The target is a bacterial protein containing a domain catalogued as DUF4237, and the chain shown may be only one domain of it. The binder is an antibody Fv, a VH paired with a VL. Residues are numbered sequentially along each chain as shown.

Target sequence: MSMFSRLFGGGGRSVAPLPYPPMSPEGLAARWVRWVAGIGPVRNPVGDDSGLYADINQPDDVWFLAGTFGDNAERSCPVPAGRPLFFPAFNMWHWPAQGPPSSMPHAFGTLLVDGRPYELDVIATPIPFEVAGAALNPVTRTKARIPTTVWGIWRKLDPLPPGPHVVQFSGGDGHGFTVNVTYHLMVA

Starting VH and VL: VH: QVQLVQSGAEVKKPGASVKVSCKASGYTFTLRKHNWVRQAPGQGLEWIGVIDPYVDKAWLDQKFKDRVTITVDKSTSTAYMELSSLRSEDTAVYYCARDSKMFGRMDYWGQGTLVTVSS VL: EIVLTQSPATLSLSPGERATLSCRASESLRRNFFNYLNWFQQKPGQPPKLLIHAADFLESGVPSRFSGSGSGTDFTLTISSLEPEDFAVYFCQQIMRTPYTFGGGTKVEIK

Computed backbone of the complex, before any changes:
Amino acid sequence: MSMFSRLFGGGGRSVAPLPYPPMSPEGLAARWVRWVAGIGPVRNPVGDDSGLYADINQPDDVWFLAGTFGDNAERSCPVPAGRPLFFPAFNMWHWPAQGPPSSMPHAFGTLLVDGRPYELDVIATPIPFEVAGAALNPVTRTKARIPTTVWGIWRKLDPLPPGPHVVQFSGGDGHGFTVNVTYHLMVA
Amino acid sequence: QVQLVQSGAEVKKPGASVKVSCKASGYTFTLRKHNWVRQAPGQGLEWIGVIDPYVDKAWLDQKFKDRVTITVDKSTSTAYMELSSLRSEDTAVYYCARDSKMFGRMDYWGQGTLVTVSS
Amino acid sequence: EIVLTQSPATLSLSPGERATLSCRASESLRRNFFNYLNWFQQKPGQPPKLLIHAADFLESGVPSRFSGSGSGTDFTLTISSLEPEDFAVYFCQQIMRTPYTFGGGTKVEIK
Repeated sequence: MSMFSRLFGGGGRSVAPLPYPPMSPEGLAARWVRWVAGIGPVRNPVGDDSGLYADINQPDDVWFLAGTFGDNAERSCPVPAGRPLFFPAFNMWHWPAQGPPSSMPHAFGTLLVDGRPYELDVIATPIPFEVAGAALNPVTRTKARIPTTVWGIWRKLDPLPPGPHVVQFSGGDGHGFTVNVTYHLMVA
Repeated sequence: QVQLVQSGAEVKKPGASVKVSCKASGYTFTLRKHNWVRQAPGQGLEWIGVIDPYVDKAWLDQKFKDRVTITVDKSTSTAYMELSSLRSEDTAVYYCARDSKMFGRMDYWGQGTLVTVSS
Repeated sequence: EIVLTQSPATLSLSPGERATLSCRASESLRRNFFNYLNWFQQKPGQPPKLLIHAADFLESGVPSRFSGSGSGTDFTLTISSLEPEDFAVYFCQQIMRTPYTFGGGTKVEIK
């Protein structure tokens, strides 16, 4: 059983389902948050300087790319062919959440794929979803199940053709927090 | 061995400019932001600004915007802060400080550069 | 800009005593349930040394007698049993948003 079967479980199984279809914009954002929260500090892709841990806990239907904790990163990693990519240029979690996240009008994001600019989408999760973090996760700091929402500036890319690609994204909150990431992907 | 080594002490007259350097080693310079912070004698700490060498972009405290320029030289892994139109109240120790990988905290500091402004 | 108020300004104590230092912010430093507040130690003639980030995370190499607590607007640095090397000035700092600001400091001095 894959680690992600619990995230998509529905009727008849004892699994905490997301309140969103798994491939919807909100579903992907929530799954991304669960991906980051479920990984400890040593191997977390958000803290990964080189891309060595890029494949940890990846689902089979999408490939997540990570931002940073406010630094810059240049990462190299393989990506299986045929996977769409999903990632935020910027995102902000709220927990414990009681309602929809606040919008962040000063937040910004940019994306270049192989040198070409791409549009980004504002995605928020208005309905809280349960997150259980890994022990010592630097963001959640708890294993407890906590209702969470996220607001962010995201992109889903259709699967890239086999071969090398460069995905560069930047974002920030408008108040001094910034993310700049370059991924050198080998799709095969 | 992260190190930030700053240029030596300066004595300046009012109205002059000063340029302080901060040479970084032991890490990838372009992947970290670098802050400038000053401390007048017997006083607290005052943030001046920060630069991100990856995108060559700086954010300054508005109080200094017209008098401070923060720059980098990527080829020498060196950050610079230039303060113009010096006054006696600019007498302080000027520090550079690197942002950490996580949460942008100032984890390593230079030794400081005393700038004295006197007639 | 965010104002940080530290109290007391001076704390006169003996080695072995507990020190409790306060930092109050003019607005919440809690975003995404992280507190963007750091604590620094500064000895005469030295740059500040980072002790604690995110209100309660101890930096590597900092002795376990140091701890941080608090959330939102009210934060505390505690030194459980003062050692001779702990007599210094302590500053809180916010990195919630630019311009980043420091508290006025608390001097911990020998009684």

The site combined strand residues, among them Asn72, Trp93, His94 and Thr178, with loops carrying Asp49, Phe69, Asp71, Trp95, Arg141, Asp173 and His175. It therefore offered acidic spots, one basic spot and several exposed aromatic rings. In the starting design, VH covered the Asn72, Thr178 and Phe69 side, while VL covered the tryptophans, Arg141 and His175. Structures and binding effects alike are computed estimates here, and only experiments could confirm them. The starting design was the first incumbent.

The first mutant carried two VL mutations, Asp56 to Glu in CDR-L2 and Arg97 to Gln in CDR-L3. Its predicted affinity was lower than the incumbent's, which stayed in place. Glu56 kept the salt bridge that Asp56 had made with target Arg141. Arg97 had rested against target His175, and Gln97 hardly reached it. The shorter side chain may have cost contact there, though the pair was not separated.

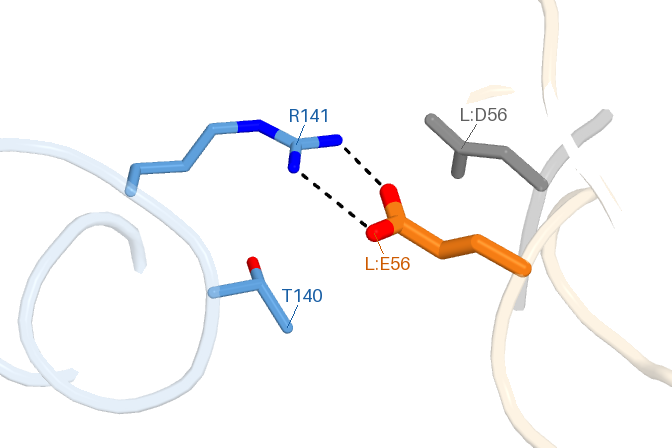
Close-up of VL Asp56 to Glu, with the old side chain in gray, the new one in orange and target residues Thr140 and Arg141 in blue. The close-ups each come from a single predicted structure, whose polar contacts are dashed; some don't hold up in repeat predictions, and the text doesn't count them.

Next came two VH mutations, Asp52 to Glu in CDR-H2 and Phe103 to Leu in CDR-H3. This mutant ranked far lower, so the incumbent stood. Asp52 had hydrogen-bonded to target Asn72 and Asn180; Phe103 had paired backbone to backbone with Phe69 while covering Phe69 and Pro138. The mutant's modelled complex was too uncertain to read contacts from, so the cause stayed open.

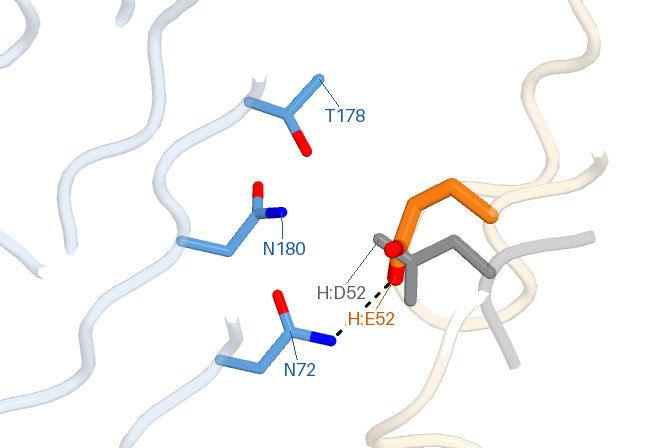
Close-up of VH Asp52 to Glu, with target residues Asn72, Thr178 and Asn180.

Another VH pair followed: Asp52 to Asn, and Met102 to Ser in CDR-H3. It scored far below the incumbent, which was kept. Asn52 removed a negative charge beside target Asn72 and Asn180, and Ser102 replaced a larger, greasy side chain that had covered Phe69 and Pro138. Either loss might have mattered, but again no reliable placement emerged to show which.

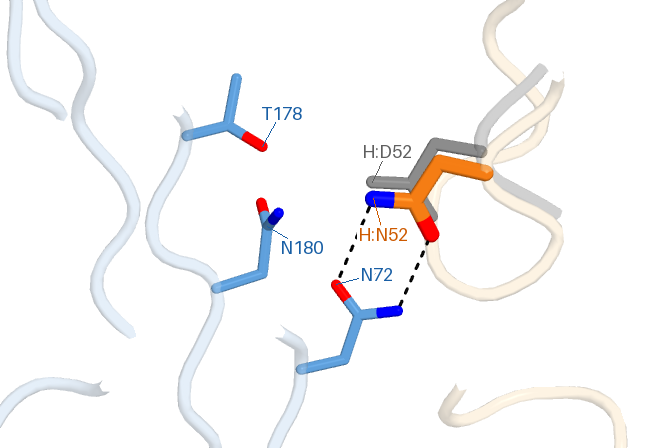
Close-up of VH Asp52 to Asn, with target residues Asn72, Thr178 and Asn180.

The next mutant joined VH Met102 to Arg with VL Arg97 to Tyr. It ranked level with the incumbent, which was retained. Arg102 still lay against target Phe69 and its side chain hydrogen-bonded to the backbone of Pro41, but contact with Pro138 was gone. Tyr97 kept touching His175, and the side chain of VL Thr98 gained a hydrogen bond to that residue's backbone. Gains and losses may simply have balanced.

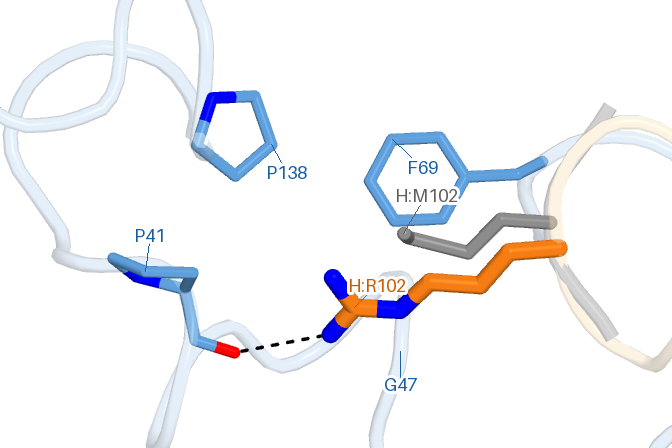
Close-up of VH Met102 to Arg, with target residues Pro41, Gly47, Phe69 and Pro138.

VH Leu31 to Val in CDR-H1 was then combined with VL Asn32 to Arg in CDR-L1. The predicted effect was strongly negative, and the incumbent remained. Leu31 had covered target Asn72. Asn32 had sat against Met92 and Trp95, its side chain hydrogen-bonding to the backbone of Trp93 and His94. A bulkier, charged Arg may have fitted poorly there, but the model settled on no dependable pose.

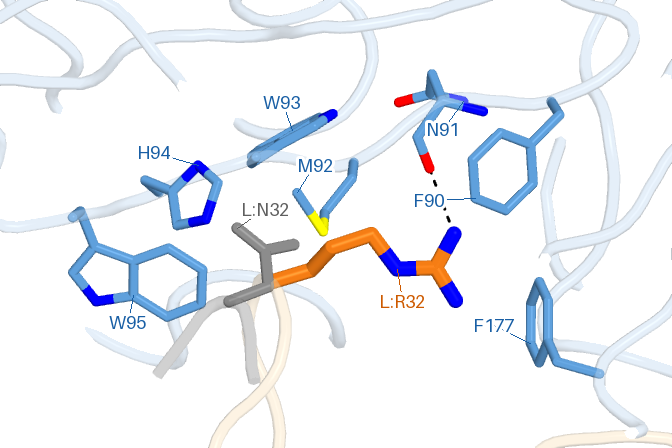
Close-up of VL Asn32 to Arg, with target residues including Met92, Trp93, His94 and Trp95.

Two VH mutations came next, Arg32 to Glu in CDR-H1 and Asp52 to Gly. Predicted affinity was far lower, leaving the incumbent unchanged. Arg32 had made only marginal contact with target Asn72, whereas Asp52 had held its two hydrogen bonds to Asn72 and Asn180. Glu32 reversed a charge near acidic Asp71, a plausible source of repulsion, but the modelled complex was too unsure to test that idea.

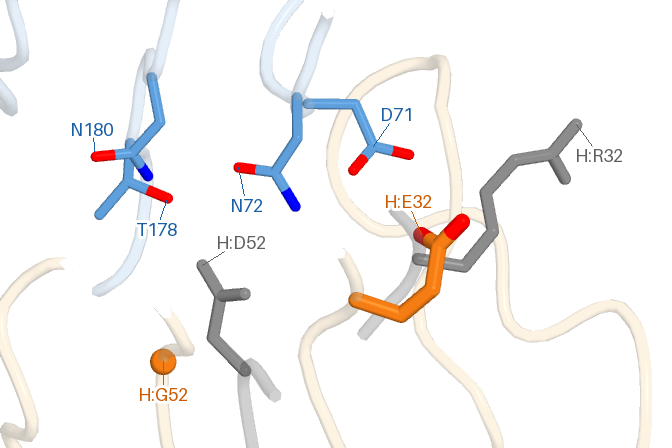
Close-up of VH Arg32 to Glu and Asp52 to Gly, with target residues Asp71, Asn72, Thr178 and Asn180.

In VL, Phe33 to Pro in CDR-L1 was paired with Thr98 to Val in CDR-L3. This mutant ranked higher and became the new incumbent. Pro33 kept only the contact with target Trp95, giving up His94 and Pro96. Val98 preserved the backbone pairing with His175 and also touched Gly176, while VH Leu31 gained backbone pairing with Asn72. The nonpolar Val may have helped, but nothing isolated it from Pro33.

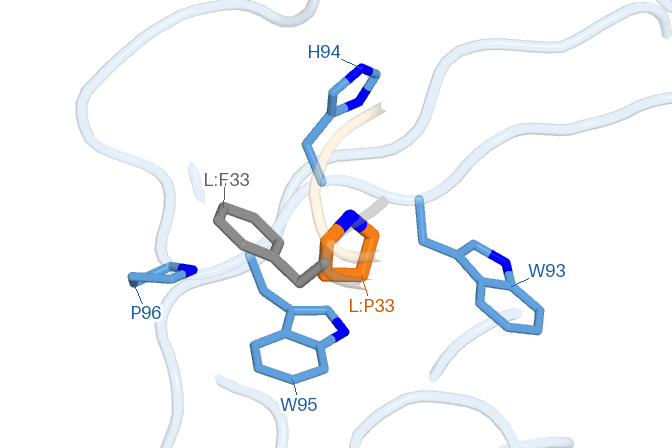
Close-up of VL Phe33 to Pro, with target residues Trp93, His94, Trp95 and Pro96.

On that background, VH took Thr30 to Ala in CDR-H1 and Tyr54 to Phe in CDR-H2. It scored far below the incumbent, which held. Ala30 lost the slight contact Thr30 had made with target Asn72. Phe54 still lay on Asn72 and Asn180, but without a hydroxyl it could not keep Tyr54's hydrogen bond to Thr182. These modest changes did not obviously account for so large a drop.

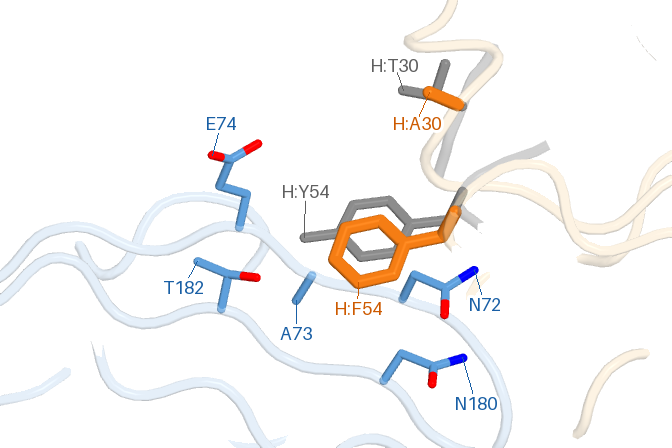
Close-up of VH Thr30 to Ala and Tyr54 to Phe, with target residues including Asn72, Asn180 and Thr182.

VH Val55 to Thr in CDR-H2 was tried with VL Pro33 to Trp. The mutant ranked lower, and the incumbent continued. Thr55 nearly lost the contact Val55 had made with target Asn180, while Trp33 still lay against Trp95. New hydrogen bonds ran from the VH Thr30 backbone to Asn72 and from the VL Asn32 side chain to the backbone of Trp93. The larger ring at position 33 brought no evident advantage.

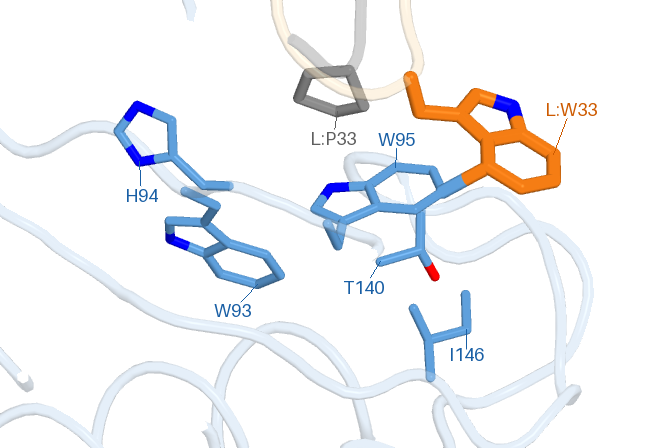
Close-up of VL Pro33 to Trp, with target residues including Trp93, His94 and Trp95.

VH Tyr54 to Ala then came together with VL Tyr36 to Leu in CDR-L1. Predicted affinity was essentially unchanged, so the incumbent stayed. Ala54 gave up the Thr182 hydrogen bond and most contact with target Asn72 and Asn180, and VH Asp52 lost its bond to Asn180. Tyr36 had contributed little to begin with. VL Pro33 gained contact with Pro138 and Val139, which may have compensated. The missing Thr182 bond thus seemed an insufficient explanation for the earlier Phe54 mutant.

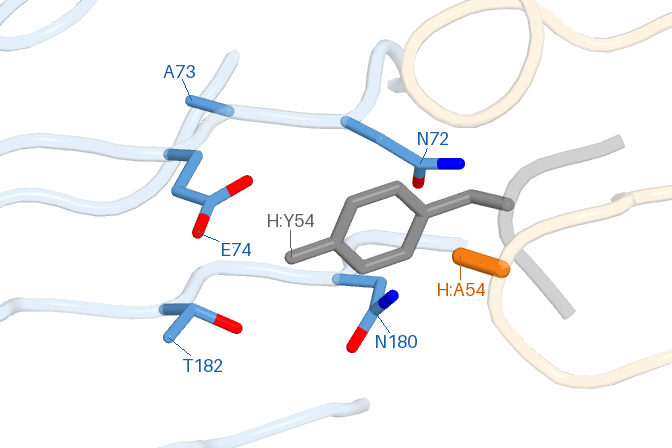
Close-up of VH Tyr54 to Ala, with target residues including Asn72, Asn180 and Thr182.

Two neighbours in CDR-H3 changed next, VH Met102 to Tyr and Phe103 to Tyr. The mutant scored above the incumbent and replaced it. Tyr102 still covered target Phe69; Tyr103 kept its backbone pairing with Phe69 and added contact with Gly176 and Phe177. VH Arg32 gained a salt bridge with Asp71, although VH Lys101 lost one with Asp49. Extra aromatic contact may have contributed, with credit shared between the two tyrosines.

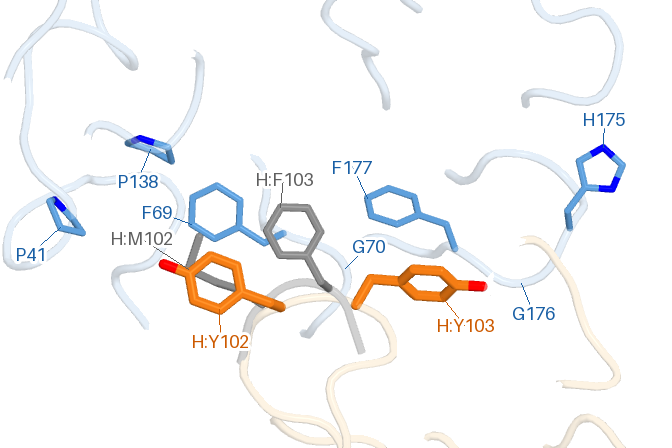
Close-up of VH Met102 to Tyr and Phe103 to Tyr, with target residues including Phe69, Gly176 and Phe177.

VH Tyr102 to Ser was combined with VL Asp56 to Gly. The predicted effect was strongly negative, and the incumbent was kept. Ser102 still touched target Phe69, but with a much smaller side chain. Gly56 had no side chain to form the salt bridge with Arg141. VH Arg32 also lost its bridge to Asp71, while Lys101 regained one with Asp49. Losing a charge partner for Arg141 was a likely contributor, not a proven one.

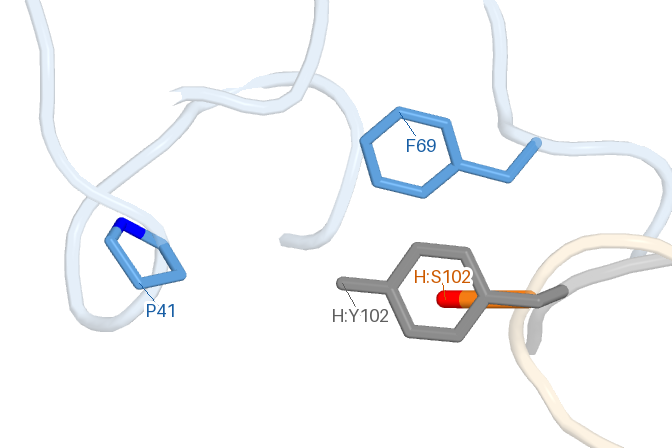
Close-up of VH Tyr102 to Ser, with target residues Pro41 and Phe69.

The following VH mutant had Leu31 to Gly and Tyr103 to Ile. It ranked below the incumbent, which stood. Gly31 kept the backbone pairing with target Asn72 but lost side-chain contact with Asp49, Asn72 and Ala73. Ile103 likewise kept its backbone pairing with Phe69 but no longer reached Gly176 or Phe177. Lys101 gained salt bridges with Asp49 and Asp71, yet these did not make up the difference. Reduced side-chain coverage was a reasonable explanation.

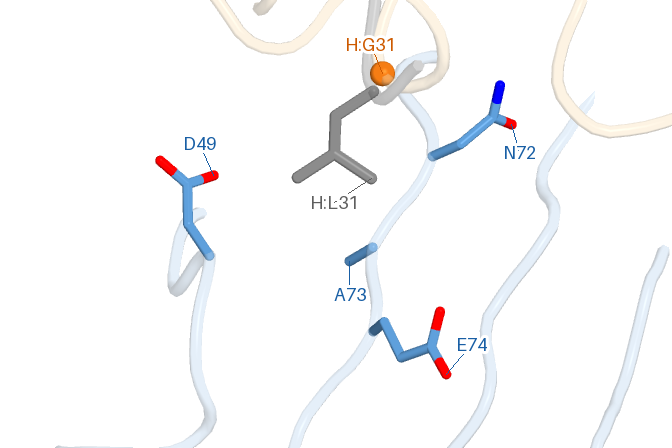
Close-up of VH Leu31 to Gly, with target residues Asp49, Asn72, Ala73 and Glu74.

VH Arg32 to Lys and Asp52 to Asn were then made together. Predicted affinity was lower, and the incumbent remained. Lys32 held its salt bridge with target Asp71 but not the one with Asp49, which Lys101 took up instead. Asn52 kept the hydrogen bond to Asn72 and lost that to Asn180. The thinner polar network may have been responsible, with neither mutation singled out.

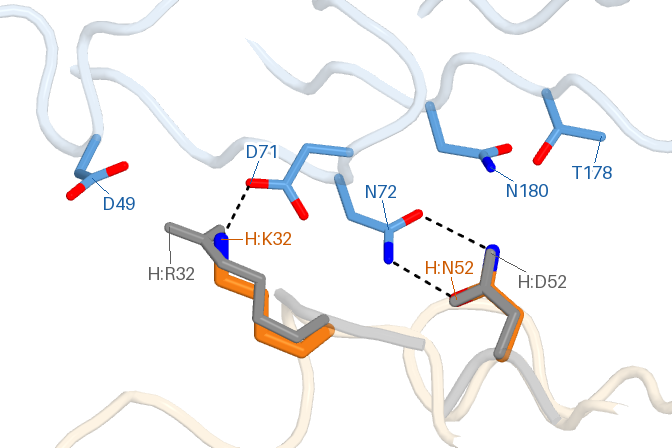
Close-up of VH Arg32 to Lys and Asp52 to Asn, with target residues Asp49, Asp71, Asn72, Thr178 and Asn180.

Finally for CDR-H3, VH Lys101 to Arg was joined to Tyr102 to Glu. This mutant ranked far lower, and the incumbent was not displaced. Arg101 looked better connected than Lys101, adding salt bridges with target Asp49 and Asp71 and a side-chain hydrogen bond to the Gly47 backbone. Glu102 still touched Phe69. Its negative charge near those acidic residues may have been unfavourable; Arg at 102 had earlier been tolerated.

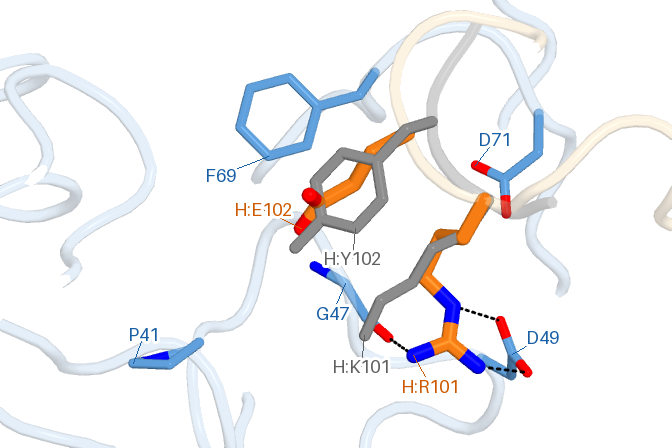
Close-up of VH Lys101 to Arg and Tyr102 to Glu, with target residues Pro41, Gly47, Asp49, Phe69 and Asp71.

The overall best was therefore the incumbent carrying VL Pro33 and Val98 with VH Tyr102 and Tyr103, and it ranked far above the starting design.

Best design, VH and VL: VH: QVQLVQSGAEVKKPGASVKVSCKASGYTFTLRKHNWVRQAPGQGLEWIGVIDPYVDKAWLDQKFKDRVTITVDKSTSTAYMELSSLRSEDTAVYYCARDSKYYGRMDYWGQGTLVTVSS VL: EIVLTQSPATLSLSPGERATLSCRASESLRRNPFNYLNWFQQKPGQPPKLLIHAADFLESGVPSRFSGSGSGTDFTLTISSLEPEDFAVYFCQQIMRVPYTFGGGTKVEIK

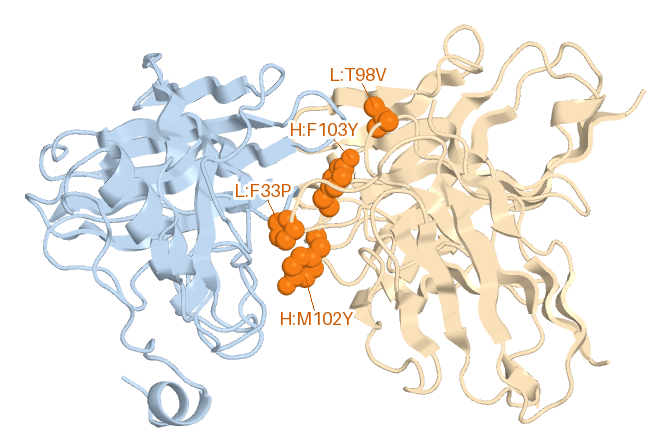
The whole final complex, with the target in pale blue, the binder in pale orange and the side chains that differ from the start as orange spheres.

Taken together, the predictions favored a binder that matched each part of this surface in kind. At VH 52, Asp served Asn72 and Asn180; Glu, Asn and Gly all ranked lower, though always beside a second mutation. At VH 32, a positive charge suited Asp49 and Asp71, with Arg preferred to Lys and Glu best avoided, under the same caveat. VH 31 appeared to want a side chain of Leu's size over Asn72. At VH 102 and 103, the tyrosine pair was favored around Phe69, Gly176 and Phe177, while Ser or Glu at 102 and Leu or Ile at 103 accompanied losses.

On VL, an acid at position 56 suited Arg141, and Asp was the safer choice over Glu. Position 97 needed enough reach to cover His175, as Arg or Tyr had but Gln did not. Asn32 was best left alone among the tryptophans. Pro33 and Val98 were favored as a pair, and returning a large aromatic ring to 33 did not help. VH 54 remained unsettled, since Phe and Ala fared so differently in different company. More salt bridges alone were no guide: several lower-ranked mutants gained them at Lys101.